Nanobody substitutions against a metallo-beta-lactamase

Target, metallo-beta-lactamase (possibly one domain of it): MKIEKILEPSFGENMYILVDEETKKCAVVDPGGAEDKILNYIKNNGLTLEYILLTHGHGDHIGAVKSIREKTGAKVVAHTDEKELLNDNRKNLSCMMPHCGPQELDADIYVNDKEKLTLGNLKLSFIHTPGHTKGGMCIRVNDDMFTGDTLFAGSIGRTDFIGGSYKELEKSLKKLSKYENDVKIHPGHGPSSTLGIEKTSNPYMSR
Starting binder, a nanobody, with both chains numbered sequentially: DVQLVESGGGLVQPGGSLRLSCAASESLYNMPLMAWYRQGPGEQRELVAVITLKSDTKYADSVKGRFTISRDNAKNMVYLLMSNLRPEDTAVYYCNRMFMLPWGQGTQVTVSS

Here is the predicted structure of the unmutated complex.
Amino acid sequence: MKIEKILEPSFGENMYILVDEETKKCAVVDPGGAEDKILNYIKNNGLTLEYILLTHGHGDHIGAVKSIREKTGAKVVAHTDEKELLNDNRKNLSCMMPHCGPQELDADIYVNDKEKLTLGNLKLSFIHTPGHTKGGMCIRVNDDMFTGDTLFAGSIGRTDFIGGSYKELEKSLKKLSKYENDVKIHPGHGPSSTLGIEKTSNPYMSR
Amino acid sequence: DVQLVESGGGLVQPGGSLRLSCAASESLYNMPLMAWYRQGPGEQRELVAVITLKSDTKYADSVKGRFTISRDNAKNMVYLLMSNLRPEDTAVYYCNRMFMLPWGQGTQVTVSS
């Protein structure tokens, strides 16, 4: 298994390509922009893109979804509670994103908490983590977790946008604290970390 | 931890101007999406302006044409130039990375006749 991180240069958002090396199948996580970088990586490595995985539907995570879906036929995956946000460019804040313009989209596959999909030989697990958005989710594969804007190294996602709730995020962080300490987190912004580090030193988790 | 310190607020008359400053404790190259927010008395915090690392900007309709966001990446500073100020612009102004915590102390802007 391989995880490639691609920084979106306008938004500072982390995009990820999850590769099953055995089957050459891949998924992209939160393609906020820079679709040429994503498509070139896929082409240059002989990969087949199966999924566009959305941790949540804010404008800086979805800016390249329509273009990538059109060019590859990949299936868009989101949590069922994220549909309303994805469908409305004001709710998802894409109307305030420079360059990409307003974005309104739908998923091809809506998942719920604890549901699973396969990517080649890899098993993707979906963890509903509301609070930053109503349908925010983490995506676990082996000892890696894509945490979106739920959990960052040393911080958490904000909860004061539409659909946000600090109370729900607090519950979601408690849910994540039950996972193994050596799980590596891949957040939507900033550096990677582990759940063990965040449980110990993150002001929002270590209480 | 990233710290963001807002300054430059004060009391101004309607039609006046102010320049707000935001000093970041870390490199702005690690904060490519910066924003100014405001919170009026008894109101929820609202997004007023956004700027990318390459200085592309977007504004809320309520401030478009009157406010200008800018950044100096070499000095780790983000600015909000406010002109033609109105009483409804009275608020505490915050700068932040658009999707992240924590908030700074903010700087008070009061527009009063």

Every structure and every effect on binding described here was computed, taken from a structure prediction model's scoring of the interface, and none was measured.

1. With D56Y + Y59N made in the starting design, the binder was predicted to bind the target equally well, so the starting design remained the reference. Both residues are in CDR2. D56 had hydrogen-bonded to target H99 and packed against it; Y56 kept the packing but lost the hydrogen bond. Position 59 sat at the edge of the interface, just reaching target M96 before and after. An aromatic ring stacking near a histidine may have made up for the lost polar contact, though the pair was not separated.

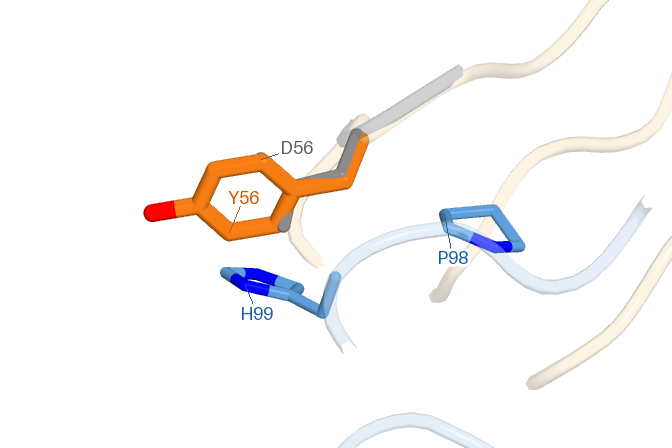
D56Y in CDR2 beside target residues P98 and H99, with the old side chain in gray, the new one in orange and the target in blue. Each close-up shows one of several predicted models, with close polar atoms joined by dashes; some don't hold up in repeat predictions, and the text doesn't count them.

2. In silico, M98L lowered affinity for the target, and the reference was unchanged. M98 is in CDR3, where its side chain packed on target M97 and its backbone hydrogen-bonded to target R158. The model could not place L98 with confidence, so its contacts cannot be compared in detail. Leucine is also apolar, so a loss of greasy character does not account for the result; the shorter, branched side chain may simply have fitted less well.

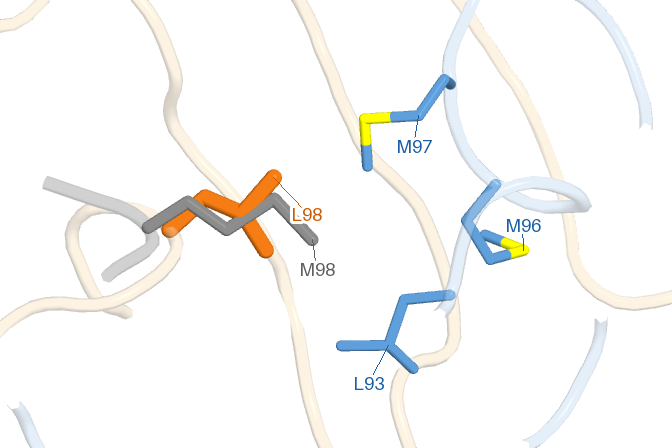
M98L in CDR3, shown with target residues L93, M96 and M97.

3. T57I: predicted binding held steady versus the reference, which stayed in place. T57, in CDR2, made only marginal contact with target P98, and I57 did the same. Exchanging a small polar side chain for a larger apolar one probably mattered little because the position hardly met the target.

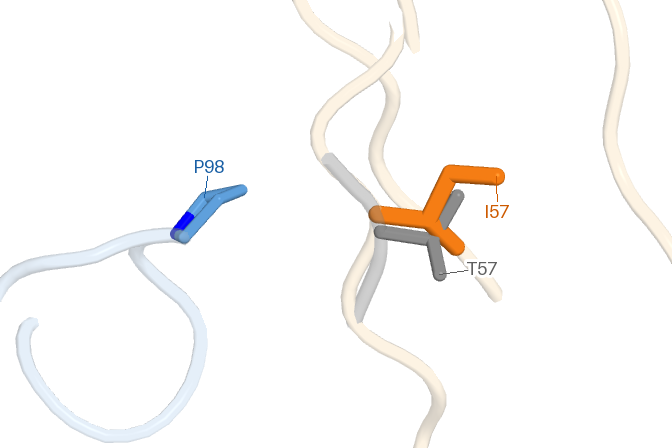
T57I in CDR2, shown with target residue P98.

4. The L53I + F99L + L101Q variant of the reference was predicted to bind the target about as tightly as the reference itself, and was not carried forward. In CDR2, residue 53 stayed peripheral, near target P9. In CDR3, F99 had packed on target H58, D60, M97, H132 and F161, whereas L99 packed only on H189. L101 had packed on I156, R158 and Y204, with a backbone hydrogen bond to S155; Q101 kept only the packing on R158. Elsewhere, binder N96 gained a hydrogen bond to R158 and W103 packed on D160, while Y37 and V50 lost packing. These gains may have offset the losses, but the three substitutions cannot be told apart.

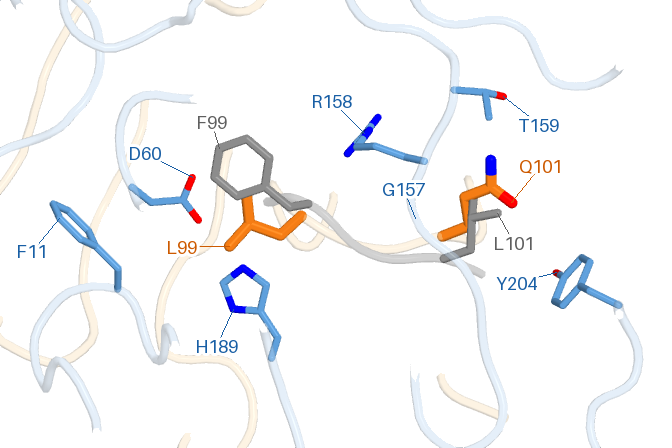
F99L and L101Q in CDR3, shown with target residues F11, D60, G157, R158, T159, H189 and Y204.

5. The annotation for L101G, made alone in CDR3, was affinity-enhancing by prediction, and this variant became the reference. On paper it gave up a lot: L101's packing on target I156, R158 and Y204 and its backbone hydrogen bond to S155 disappeared, leaving G101 only grazing R158. Framework residue Y37 also lost its hydrogen bond and packing to R158. In return, N96 and the backbone of M100 each hydrogen-bonded to R158, and L33 packed on M97. Removing a bulky side chain may have let neighboring residues settle better against the target.

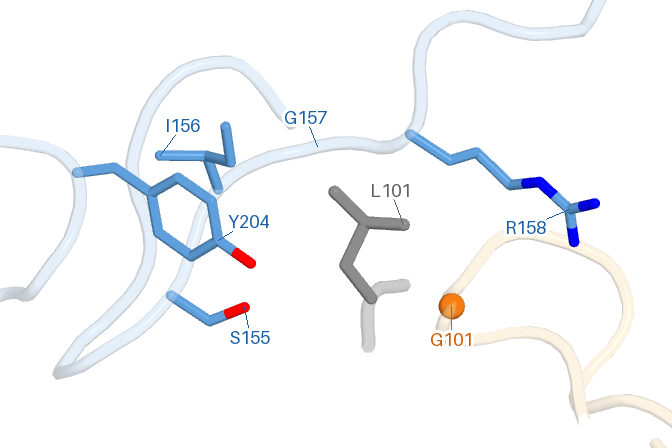
L101G in CDR3, shown with target residues S155, I156, G157, R158 and Y204.

6. Against the new reference, the D56S + Y59W + F99Y variant lost on predicted affinity, and the reference stood. S56 no longer made the hydrogen bond to target H99 that D56 had made, and W59 still only brushed M96. In CDR3, F99 had packed on H58, D60, L93, M97 and F161; Y99 packed on H189 instead and formed a backbone-to-backbone hydrogen bond with R158. M100 lost its packing on H189. The reduced packing at position 99 is a plausible cause, but the loss at position 56 may have contributed.

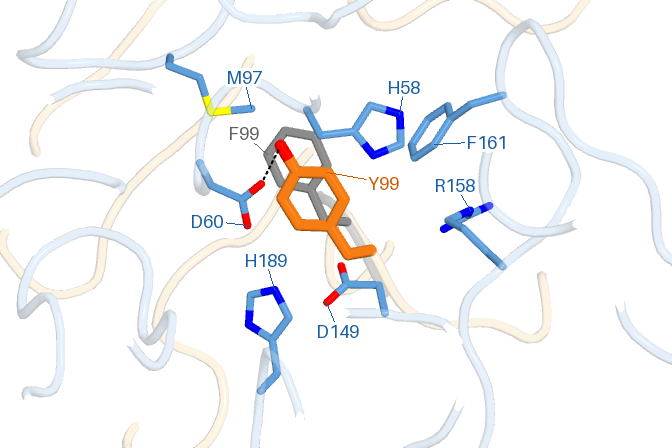
F99Y in CDR3, shown with target residues H58, D60, M97, D149, R158, F161 and H189.

7. Had N96Y + M100F + G101Y been adopted, the binder would have been expected to bind the target worse, so the reference was kept. All three residues are in CDR3. N96 had hydrogen-bonded to target R158, while Y96 packed on it. F100 kept M100's packing on F152 and H189 but not its backbone hydrogen bond to R158. Y101 gained packing on I156, R158, Y166 and Y204 and a backbone-to-backbone hydrogen bond with I156. Extra contact at position 101 thus came with weaker predicted binding, perhaps because three bulky rings crowded the loop.

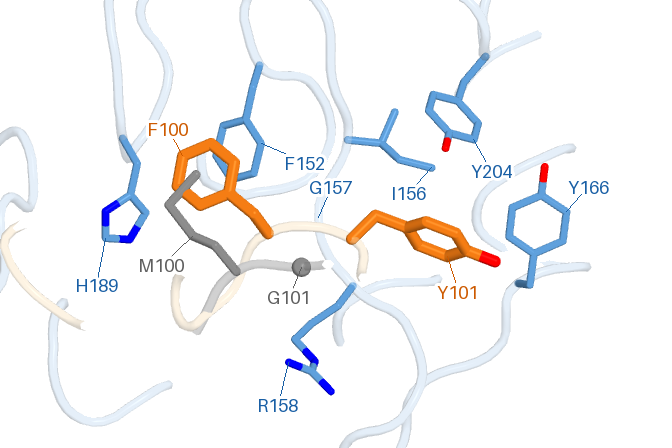
M100F and G101Y in CDR3, shown with target residues F152, I156, G157, R158, Y166, H189 and Y204.

8. In silico, L33F + Y59Q + P102E raised affinity for the target, and the combination became the reference. In CDR1, L33 had packed on target F11 and M97; F33 kept both and added P98. Q59, like Y59, stayed at the margin near M96. In CDR3, P102 had no steady contact with the target, whereas E102 hydrogen-bonded to Y204. N96 lost its hydrogen bond to R158. A larger apolar ring at 33 and a new polar contact at 102 both look favorable, but this step does not show how much each contributed.

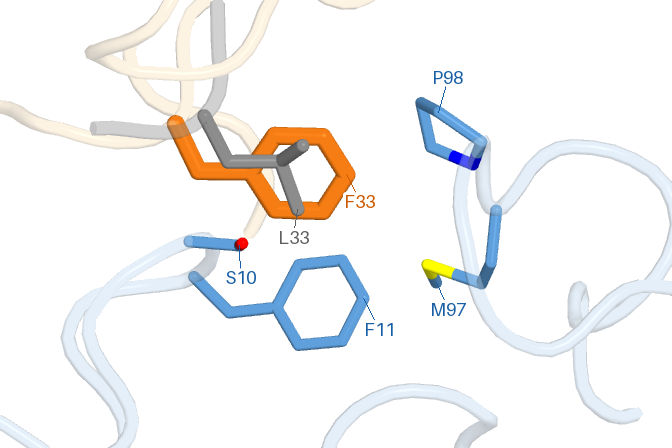
L33F in CDR1, shown with target residues S10, F11, M97 and P98.

9. P32Y + L53F: predicted binding held steady versus the reference, which was retained. In CDR1, P32 had packed on target F11 and G12; Y32 kept both and added L7. In CDR2, L53 had only grazed S10, while F53 formed a backbone-to-backbone hydrogen bond with it. M98 lost its packing on F161. The added contacts brought no predicted gain, and the contact list does not explain why.

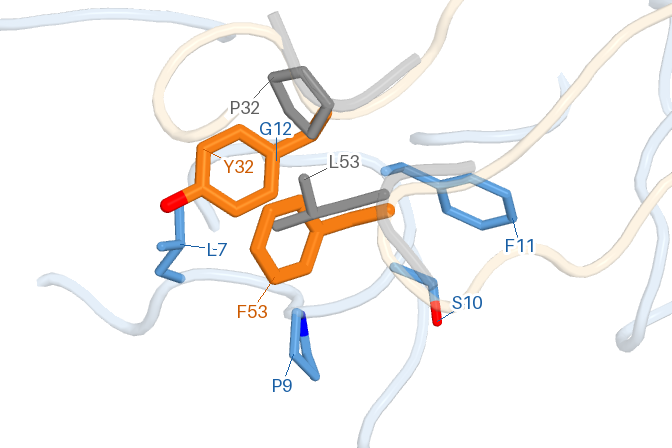
P32Y in CDR1 and L53F in CDR2, shown with target residues L7, P9, S10, F11 and G12.

10. The P32I + F33Y + F99L variant was predicted to bind the target far less tightly than the reference, which stayed as it was. I32 packed on target S10 and F11, giving up G12. Y33 kept F11 and P98 but exchanged M97 for S10. In CDR3, F99 had packed on H58, D60, M97, H132 and F161 and shared a backbone-to-backbone hydrogen bond with R158; L99 retained only D60 and F161. The smaller, non-aromatic side chain at 99 probably filled less of this site, though any of the three substitutions could have contributed.

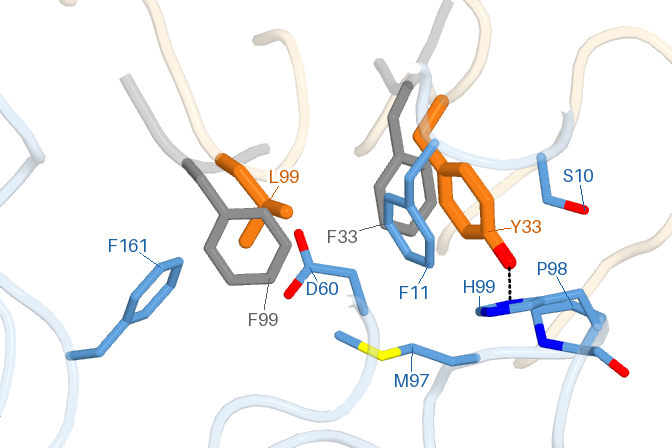
F33Y in CDR1 and F99L in CDR3, shown with target residues S10, F11, D60, M97, P98, H99 and F161.

11. The annotation for N30G + F33L + E102P was affinity-reducing by prediction, and the reference remained. Position 30, in CDR1, had no steady contact with the target in either form. L33 packed only on target F11, losing the M97 and P98 contacts of F33, and P102 lost E102's hydrogen bond to Y204. Both losses fit the weaker prediction, but they occurred together.

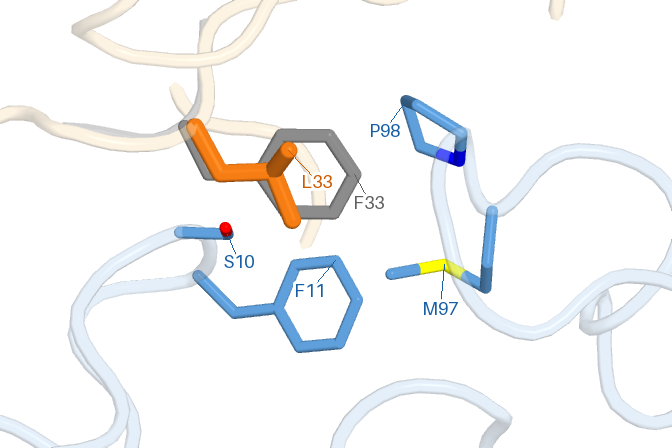
F33L in CDR1, shown with target residues S10, F11, M97 and P98.

12. Against the reference, the F33W + L53F + K58R variant lost heavily on predicted affinity and was dropped. W33 packed on the same target residues as F33: F11, M97 and P98. F53 made no steady contact, and R58, in CDR2, kept K58's packing on M96 and added P98. The losses lay elsewhere: P32 no longer packed on G12, nor F99 on H58 and H132. The bulkier W33 may have disturbed its surroundings, but the step does not isolate it.

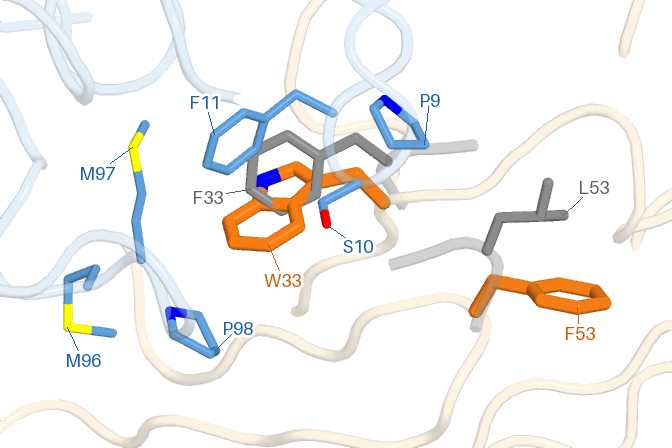
F33W in CDR1 and L53F in CDR2, shown with target residues P9, S10, F11, M96, M97 and P98.

13. With K58I made alone in CDR2, the binder was predicted to bind the target worse, and the reference did not change. K58 had packed on target M96; I58 packed on both M96 and P98. The contacts therefore do not explain the drop. Loss of the lysine's positive charge is one possible cause.

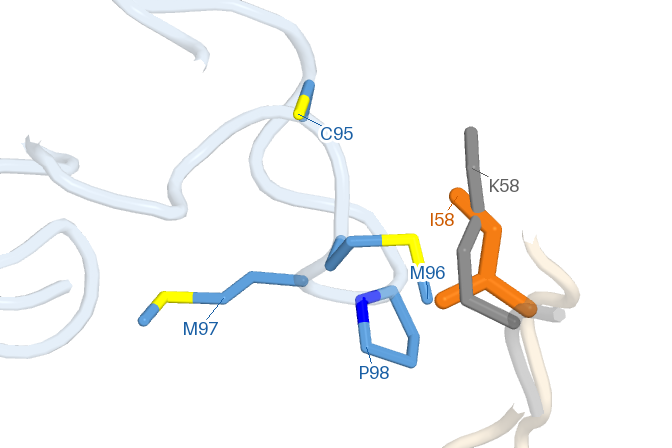
K58I in CDR2, shown with target residues C95, M96, M97 and P98.

14. In silico, M31L + F99W raised affinity for the target, and the pair became the reference. Residue 31, in CDR1, had no steady contact with the target before or after. In CDR3, W99 kept F99's packing on target H58, D60, M97 and F161 and its backbone-to-backbone hydrogen bond with R158. It lost H132 but added packing on L93 and H189 and a hydrogen bond to D60. The larger aromatic side chain probably filled the site more fully, although M31L was not tested separately.

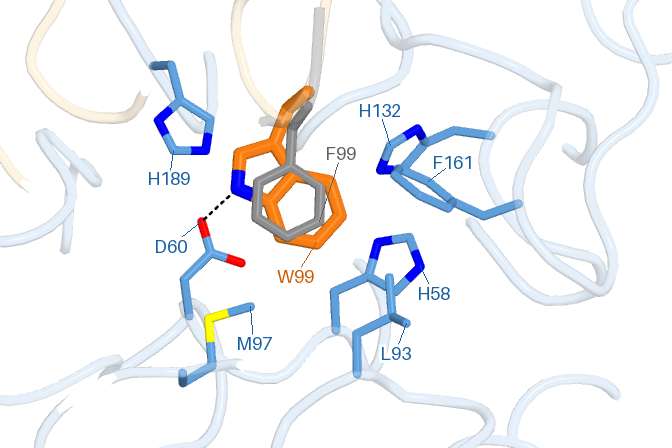
F99W in CDR3, shown with target residues H58, D60, L93, M97, H132, F161 and H189.

15. F33Y, made alone in CDR1: predicted binding deteriorated sharply versus the reference, which was kept. Both F33 and Y33 packed on target F11 and M97, so the listed contacts show no difference. The added hydroxyl group may have been poorly suited to these apolar neighbors.

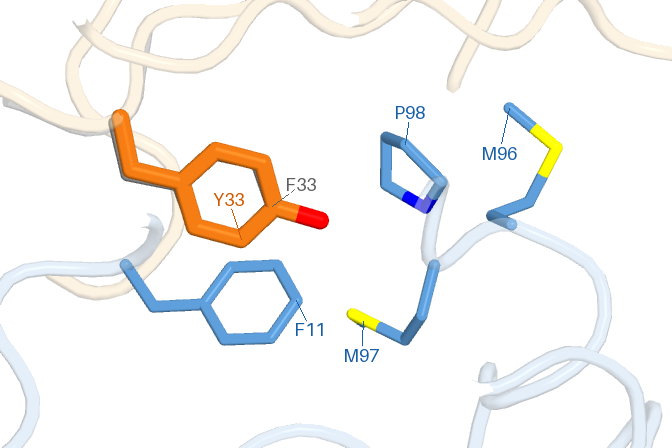
F33Y in CDR1, shown with target residues F11, M96, M97 and P98.

The best design overall was the one from step 14, predicted to bind far better than the starting binder, with moderate confidence in its modelled interface: DVQLVESGGGLVQPGGSLRLSCAASESLYNLPFMAWYRQGPGEQRELVAVITLKSDTKQADSVKGRFTISRDNAKNMVYLLMSNLRPEDTAVYYCNRMWMGEWGQGTQVTVSS

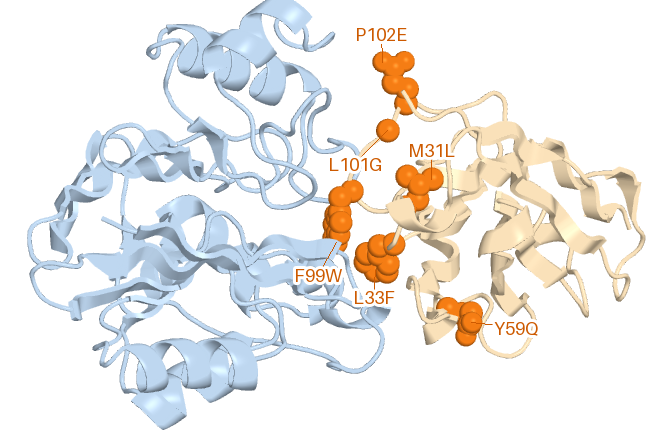
The whole complex, with the target in pale blue, the binder in pale orange and the side chains that differ from the start as orange spheres.

What this target wants from a binder, according to the predictions, is first a large aromatic side chain at position 99, reaching into the site around target H58, D60, M97 and F161. Tryptophan was favored there, while tyrosine and leucine never appeared in an improved variant, though position 99 was never changed alone. Position 33 favors phenylalanine against F11 and M97. Tyrosine was clearly disfavored when tested alone, and leucine and tryptophan appeared in weaker combinations.

Position 101 favors glycine: replacing leucine with it gave a predicted gain on its own, and a later tyrosine came with a predicted loss despite more contacts. Glutamate at 102, facing Y204, was present in a predicted gain and its removal in a predicted loss, each time alongside a change at 33. M98 and K58 are best left alone, since M98L and K58I each weakened predicted binding by themselves. D56 offers a hydrogen bond to H99, but its replacement by tyrosine was tolerated alongside Y59N.

The things to avoid are a hydroxyl group at 33, extra bulk at 101 and the assumption that more contacts mean stronger predicted binding. Positions such as 57, which hardly meet the target, offer little to gain.